# Reshaping a nanobody against a folate pathway enzyme

The target was 2-amino-4-hydroxy-6-hydroxymethyldihydropteridine pyrophosphokinase, an enzyme of folate synthesis, from a Marinimicrobia bacterium. The site covered parts of two helices, their neighboring loops and the start of the chain.

Target sequence: MTEPIQAFLSLGSNLGDPASQIHSALNKMRNHPLISVERLSALYRTEPVDAPGQSDFINCAVELFTDLNPESLLAVCLEIEEQSGRIRSGKKNAPRTLDIDIIFYGDVQLDTNTLRIPHPRYMNRRFVLEPLAEIAPNFICPDTGFTSAEALNRCGDRSRVELLESEVLA

Starting nanobody: EVQLVESGGGLVQAGGSLRLSCAASGSIVRYSWMGWYRQAPGKQRVVVASIFSIGLIEYSNSVKGRFTISRDNAKNTVYLQMNSLKPEDTAVYYCWLLNFLFDVYWGQGTQVTVSS

A model of the two together, with the target as the first chain:
């Protein structure tokens, strides 16, 4: 019997109540019999990249273990995205309010018509690397050999990424 | 509300075959996942196979090539054809269903015993 595979996802939302959208998505992942959510980063407020007129995003990273293959994990991610859009707007074809990206799937390097792993732009996205380095600083990125912490240190993306502080307000 | 009823378990000699069925009743939704876990005595539940309504199928490595999962959407039933059975396949087999709201439902389980 093979062991479940470690995977890392990046979640982001910038419409409506983004924290609630992310929380709802995480609950759906936890309910999937073939997914075990291991670790969550804090939430980060992040600057939208090349998106004039968009509000700031809320982003986080998720570490999970799964018995799903990469294409089936993608199918779950896409299903969650679709339902978040439908629930928020009440329209079937409304713009999605939630983005879920597979960043890593074990040490797999995959490039198909529908899926690229590691995510092709993660090295240049601070909103991916900051939350990832929080929860898995020593994870070895299979394409480069860098740790997640080293990848963050080398990241040329200067976009604003701010840790949200919910507990300090008490 | 969804209820799951497994059938088809039993005792079989090594090398034999069994077919498990899991009939779902109640509010069945499009785009659901269905599948099977098994639990051997004193061990954790482990995945066996899963099937999405549009045909995505997963098998654990230990059963790949020997077991076949299939689904009859008209009957809301999932099947597990188990061939070339080994004593290591002895377990309680649990059917599960995940609906489009990501609510999970479990069956009561059916015993499969493979004698050497």
């Amino acid at each position: 019997m093979t062991e479940p595979i470690q995977a890392f996802l990046s979640l982001g939302s910038n419409l409506g109540d983004p924290a609630s959208q992310i929380h709802s998505a995480l609950n759906k992942m936890r309910n999937h019999p073939l997914i075990s959510v291991e670790r969550l980063s804090a939430l980060y407020r992040t600057e939208p990249v090349d998106a004039p007129g968009q509000s700031d995003f809320i982003n986080c990273a998720v570490e999970l273990f799964t018995d799903l293959n990469p294409e089936s994990l993608l199918a779950v991610c896409l299903e969650i995205e679709e339902q978040s859009g439908r629930i928020r707007s009440g329209k079937k074809n409304a713009p999605r309010t939630l983005d879920i990206d597979i960043i890593f799937y074990g040490d797999v390097q995959l490039d198909t018509n529908t899926l690229r792993i590691p995510h092709p732009r993660y090295m240049n996205r601070r909103f991916v690397l900051e939350p990832l380095a929080e929860i898995a600083p020593n994870f070895i990125c299979p394409d480069t050999g860098f740790t997640s912490a080293e990848a963050l240190n080398r990241c040329g993306d200067r976009s604003r990424v701010e840790l949200l502080e919910s507990e300090v307000l008490a | 509300e969804v209820q799951l009823v497994e059938s088809g378990g039993g005792l079989v000699q090594a090398g034999g075959s069994l077919r498990l069925s899991c009939a779902a009743s109640g509010s069945i939704v499009r785009y659901s996942w269905m599948g099977w876990y098994r639990q051997a005595p004193g061990k954790q539940r482990v995945v066996v196979a899963s099937i999405f309504s549009i045909g995505l199928i997963e098998y654990s490595n230990s059963v790949k090539g020997r077991f076949t999962i299939s689904r009859d959407n008209a009957k809301n039933t999932v099947y597990l054809q188990m061939n070339s059975l080994k004593p290591e396949d002895t377990a309680v087999y649990y059917c599960w269903l995940l609906n489009f709201l990501f609510d999970v439902y479990w069956g009561q389980g059916t015993q499969v015993t493979v004698s050497s």

Residues are numbered sequentially along each chain, not by an antibody scheme. All structures and binding outcomes were computed, not measured.

In the starting model, the nanobody's framework and CDR3 loop gathered around target P33 and L34. CDR1 and CDR2 met the stretch from target L68 to V76, while CDR3 also reached the helical residues K28, E79, I80 and Q83. A script chose the swaps, applying each set to the best design so far.

## L98->V, F102->N and V104->T

The first candidate changed three CDR3 residues. L98 lay against target H32 and P33, and V104 against P33. F102 touched target K28, V76, E79 and I80, with a backbone hydrogen bond to N31.

The swaps yielded a binder predicted to grip far less firmly than the start, with no reliable pose. Lost hydrophobic bulk was a plausible cause, though no single swap could be blamed.

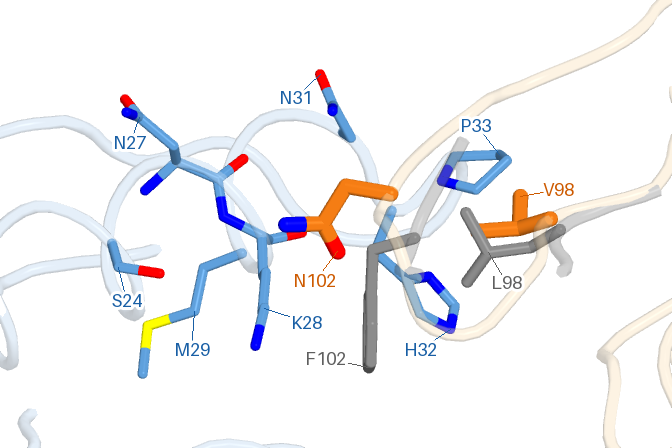
F102->N and L98->V laid onto the earlier pose near target K28, H32 and P33, with old side chains gray, new ones orange and target residues blue. The close-ups each come from a single predicted structure, whose polar contacts are dashed; the discussion ignores those that don't recur across predictions.

## Y31->I, F52->L and L98->E

Y31 in CDR1 and F52 in CDR2 only grazed target E79, while L98 rested on target H32 and P33.

These swaps sharply lowered predicted affinity and left the binder's placement uncertain. Burying glutamate's charge beside a proline may have been costly, but the other swaps could also have mattered.

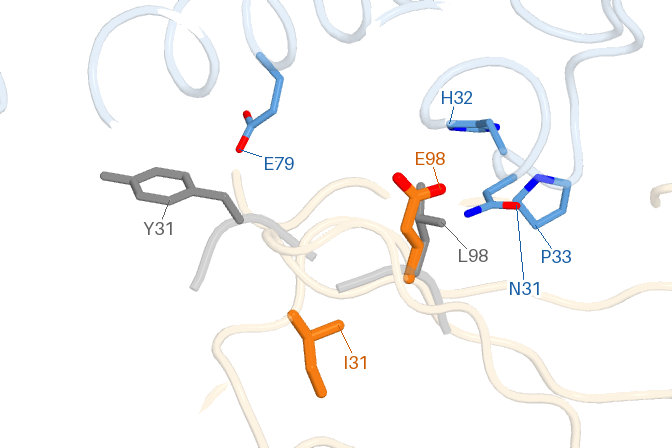
L98->E and Y31->I laid onto the earlier pose near target H32, P33 and E79.

## F102->L

This candidate changed only the CDR3 ring that spanned target K28, V76, E79 and I80.

Built from the starting design, it was predicted to be much the weaker binder, and no dependable pose emerged. Leucine is hydrophobic too, so this patch probably needed a large, flat side chain.

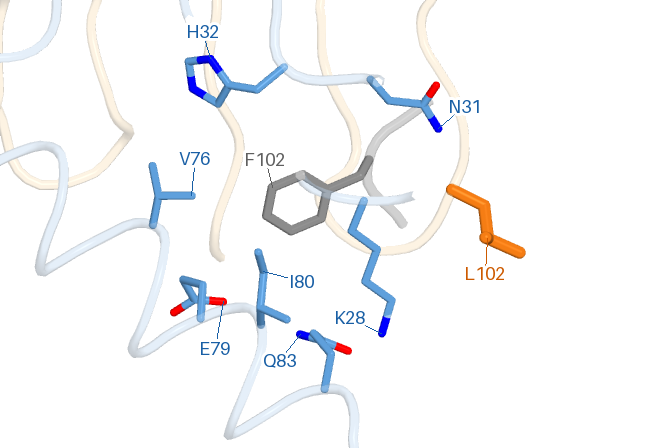
F102->L beside target K28, V76, E79 and I80.

## S53->R

S53 in CDR2 had no consistent contact with the target.

The arginine variant was predicted to bind far better and became the best design so far. R53 formed a salt bridge with target E79, presumably because its long, positive side chain reached an acid that serine could not. Binder F100 also gained contact with E79, and binder N61 hydrogen-bonded to target T2.

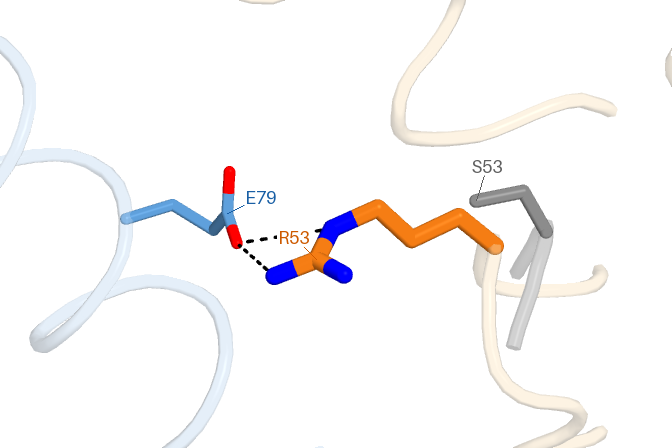
S53->R beside target E79.

## L56->M

In the design carrying R53, CDR2's L56 lightly brushed target E71, S72 and A75.

Methionine yielded a binder with a weaker predicted grip. It settled against E71 and A75, and binder L98 picked up target N31, but binder F52 and F100 both lost their packing on target E79. The local gain may have cost a better fit elsewhere.

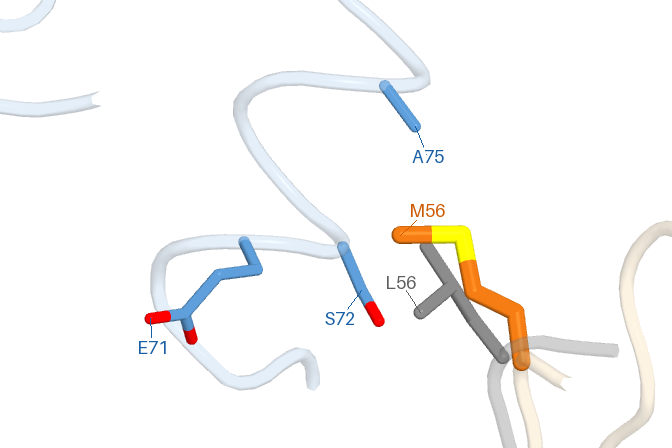
L56->M beside target E71, S72 and A75.

## W96->D

W96 in CDR3 lay against target P33 and L34.

Aspartate greatly lowered predicted affinity, leaving no trustworthy pose. A short, charged side chain was probably a poor substitute for a broad ring covering two nonpolar residues.

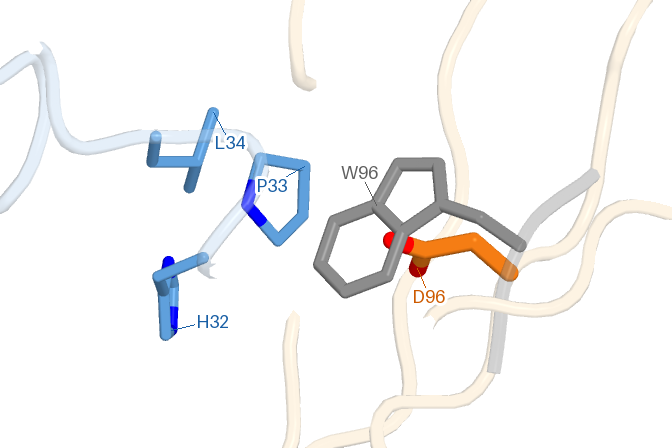
W96->D beside target H32, P33 and L34.

## F52->L

CDR2's F52, now swapped alone, rested on target A75 and E79.

Compared with the best design so far, this was modelled as a far weaker binder. Leucine only skimmed A75, and although binder L98 gained contact with target P33, the R53 salt bridge disappeared. In this design, the ring may have helped position its arginine neighbor.

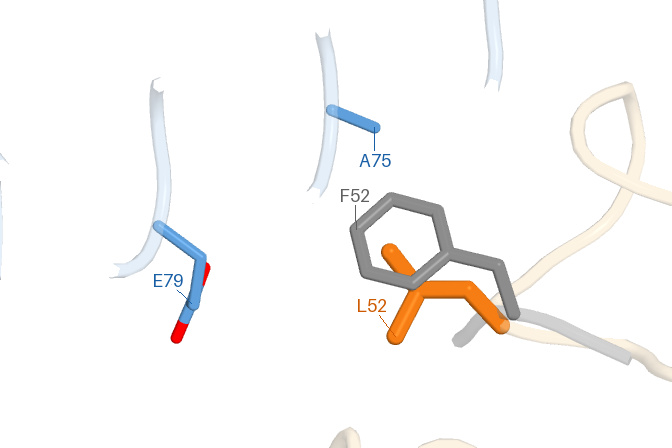
F52->L beside target A75 and E79.

## S50->Y

S50 in CDR2 made only glancing contact with target L34.

The tyrosine variant was predicted to bind better and was carried forward alongside R53. Its ring packed against target L34, L68 and S72, and it hydrogen-bonded to S72 and the N69 backbone. Binder W33 gained a hydrogen bond to target E79, and binder F102 reached target Q83.

Filling this space apparently outweighed losing the R53 salt bridge, along with the packing of binder Y37 on target P33 and binder E58 on target L68.

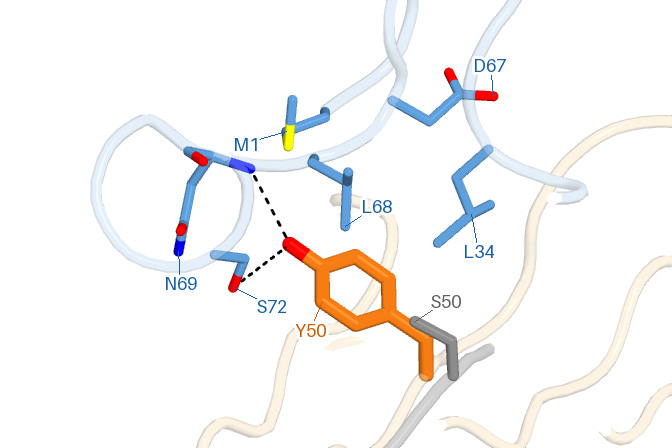
S50->Y beside target L34, L68, N69 and S72.

## Y50->S, F100->S and F102->W

This candidate removed the new tyrosine from beside target L34, L68 and S72 and altered two CDR3 rings. F100 made a backbone hydrogen bond to target Q83, and F102 covered the neighboring helical patch.

Together, the swaps lowered predicted affinity. S100 kept the backbone bond, while W102 added contact with target H32 and a hydrogen bond to Q83. S50, however, hardly reached L34. The R53 salt bridge returned, but binder S32, W33 and F52 lost interactions with target E79. Removing tyrosine was a likely contributor, and tryptophan's own effect remained unknown.

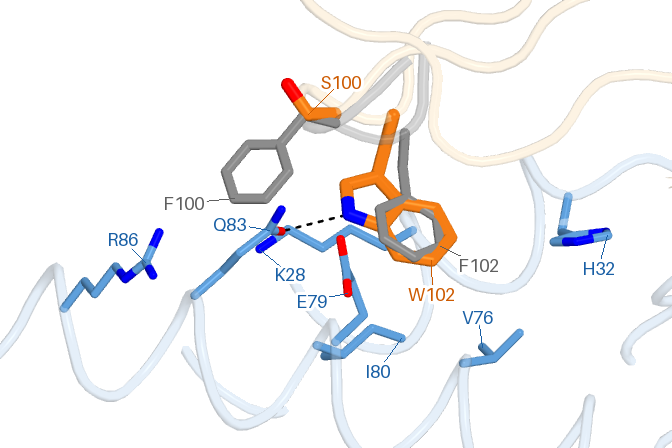
F102->W and F100->S beside target K28, H32, E79 and Q83.

## Y50->H

Here histidine replaced the tyrosine that engaged target L34, L68, N69 and S72.

The resulting binder was expected to grip less firmly. H50 kept only the L34 contact. Binder E58 took over the hydrogen bonds to N69 and S72, and the R53 salt bridge returned, but binder W33, L56 and F100 lost interactions. The smaller ring probably could not span the site.

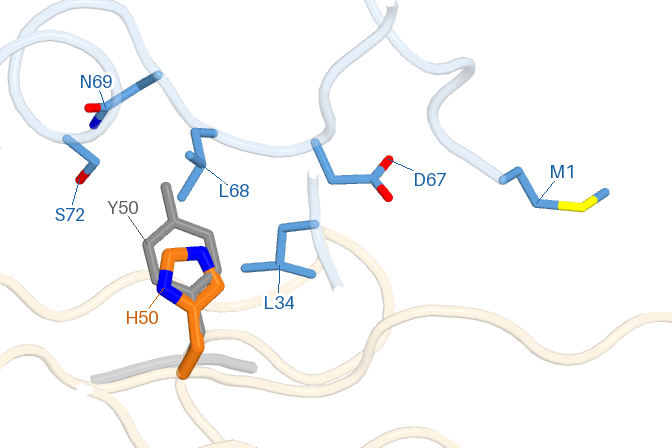
Y50->H beside target L34, L68, N69 and S72.

## F52->S

With Y50 in place, binder F52 still lay against target A75 and E79.

Serine left predicted affinity about unchanged and was not kept. It made no steady contact, and binder S32 lost its hydrogen bond to E79. However, binder W33 and R53 closed in on that glutamate, restoring the salt bridge. This compensation might explain the contrast with leucine, although that swap was tested before Y50 arrived.

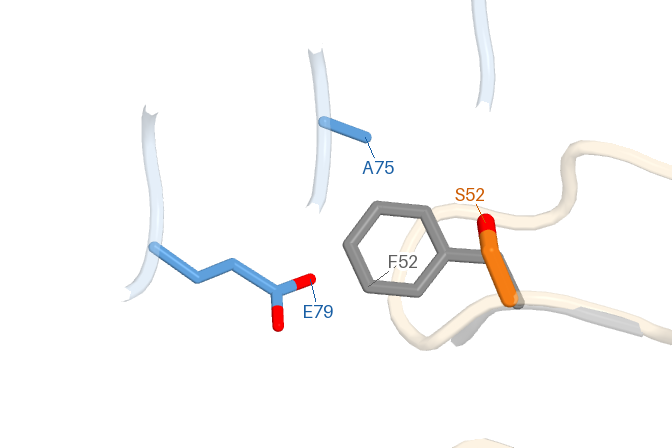
F52->S beside target A75 and E79.

## S32->R, L98->T and V104->I

S32 in CDR1 hydrogen-bonded to target E79. In CDR3, L98 touched target H32 and V104 touched target P33.

This candidate was computed to be a much weaker binder and could not be placed reliably, so no contacts explained the drop. Arginine may have crowded the interface, or threonine may have been too short and polar to replace leucine.

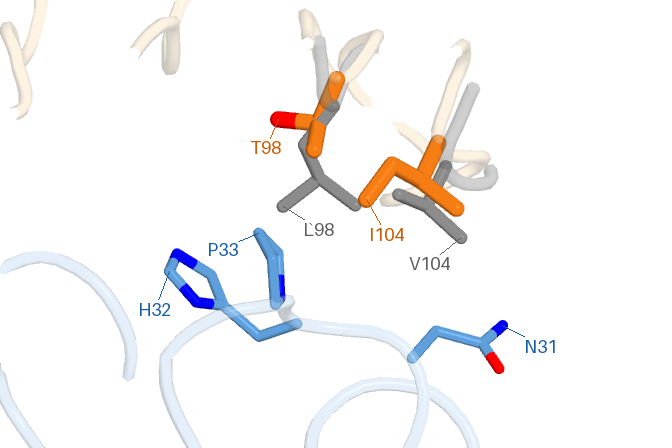
L98->T and V104->I beside target N31, H32 and P33.

## Y50->F, R53->N and L101->F

Binder Y50 combined packing with hydrogen bonds to target N69 and S72. R53 by now only grazed target E79, as CDR3's L101 did target Q83.

The variant was predicted to bind worse. F50 still touched target L34 and L68 but made no hydrogen bonds. N53 had no steady contact, and F101 remained peripheral. Tyrosine's missing hydroxyl was a reasonable suspect, though its effect was not isolated.

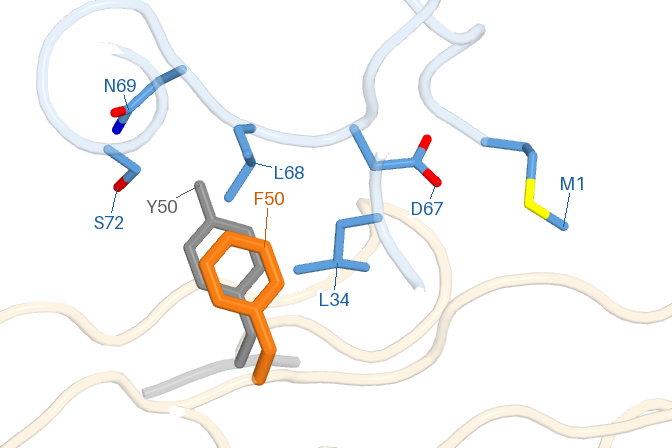
Y50->F beside target L34, L68, N69 and S72.

## E58->K

E58 in CDR2 scarcely touched target N69.

Lysine yielded a binder predicted to grip about as firmly, so glutamate stayed. K58 rested against N69. Tolerance of a charge reversal suggested that charge mattered little here.

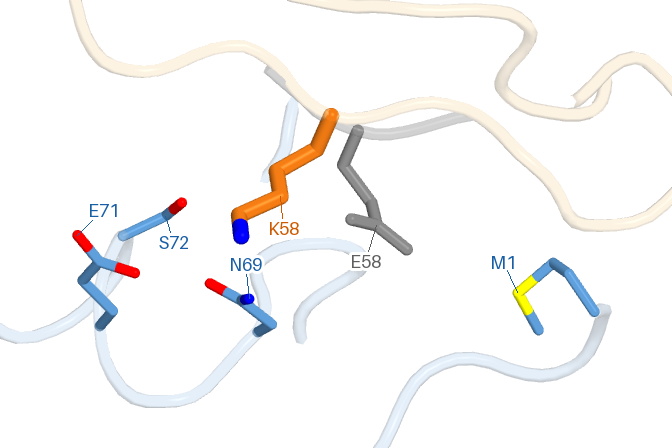
E58->K beside target N69, E71 and S72.

## Y31->S, E58->D and L101->D

This candidate changed one residue in each CDR. Y31 had no stable target contact, E58 brushed target N69, and L101 brushed target Q83.

The swaps raised predicted affinity, and all three were kept. D58 hydrogen-bonded to N69, and binder Y50 gained another bond to it, while binder L56 lost its packing on target S72. S31 still made no steady contact, and D101 only grazed Q83. The shorter acid may have suited the geometry around N69, but the credit belonged to the set.

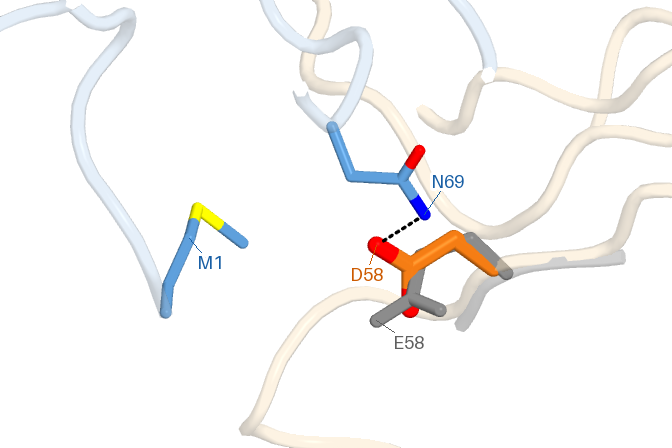
E58->D beside target M1 and N69.

## The resulting design

The best design overall carried Y31->S, S50->Y, S53->R, E58->D and L101->D. It was predicted to bind far better than the start, with a confidently modelled interface.

Final sequence: EVQLVESGGGLVQAGGSLRLSCAASGSIVRSSWMGWYRQAPGKQRVVVAYIFRIGLIDYSNSVKGRFTISRDNAKNTVYLQMNSLKPEDTAVYYCWLLNFDFDVYWGQGTQVTVSS

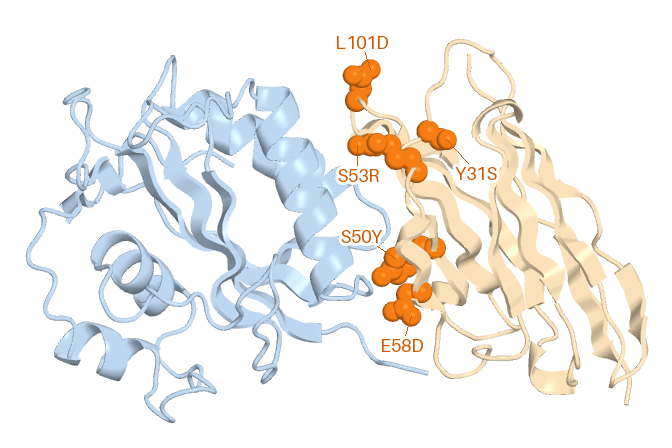
The final complex, with the target pale blue, the binder pale orange and side chains that differ from the start as orange spheres.

## What this target wants from a binder

The predictions favored aromatic anchors on three patches: binder W96 on target P33 and L34, binder F102 across target K28, V76 and I80, and binder Y50 among target L34, L68, N69 and S72. Tyrosine offered both a ring and a hydrogen-bonding tip. Binder W33 also made broad contact, and Y37, V47 and W106 supported the loop contacts, though none of these was varied.

Around target E79, the best model used hydrogen bonds from binder S32 and W33, plus packing from F52. Arginine at binder position 53 brought a large predicted gain, although its salt bridge did not persist. Position 52 seemed to depend on context, and aspartate at 58 was favored as part of a group.

The predictions argued against leucine at binder position 102, aspartate at 96, histidine at 50, methionine at 56 and, at least before Y50, leucine at 52. Keeping the nonpolar L98 and V104 against target H32 and P33 also looked prudent, although they were only ever changed alongside other residues.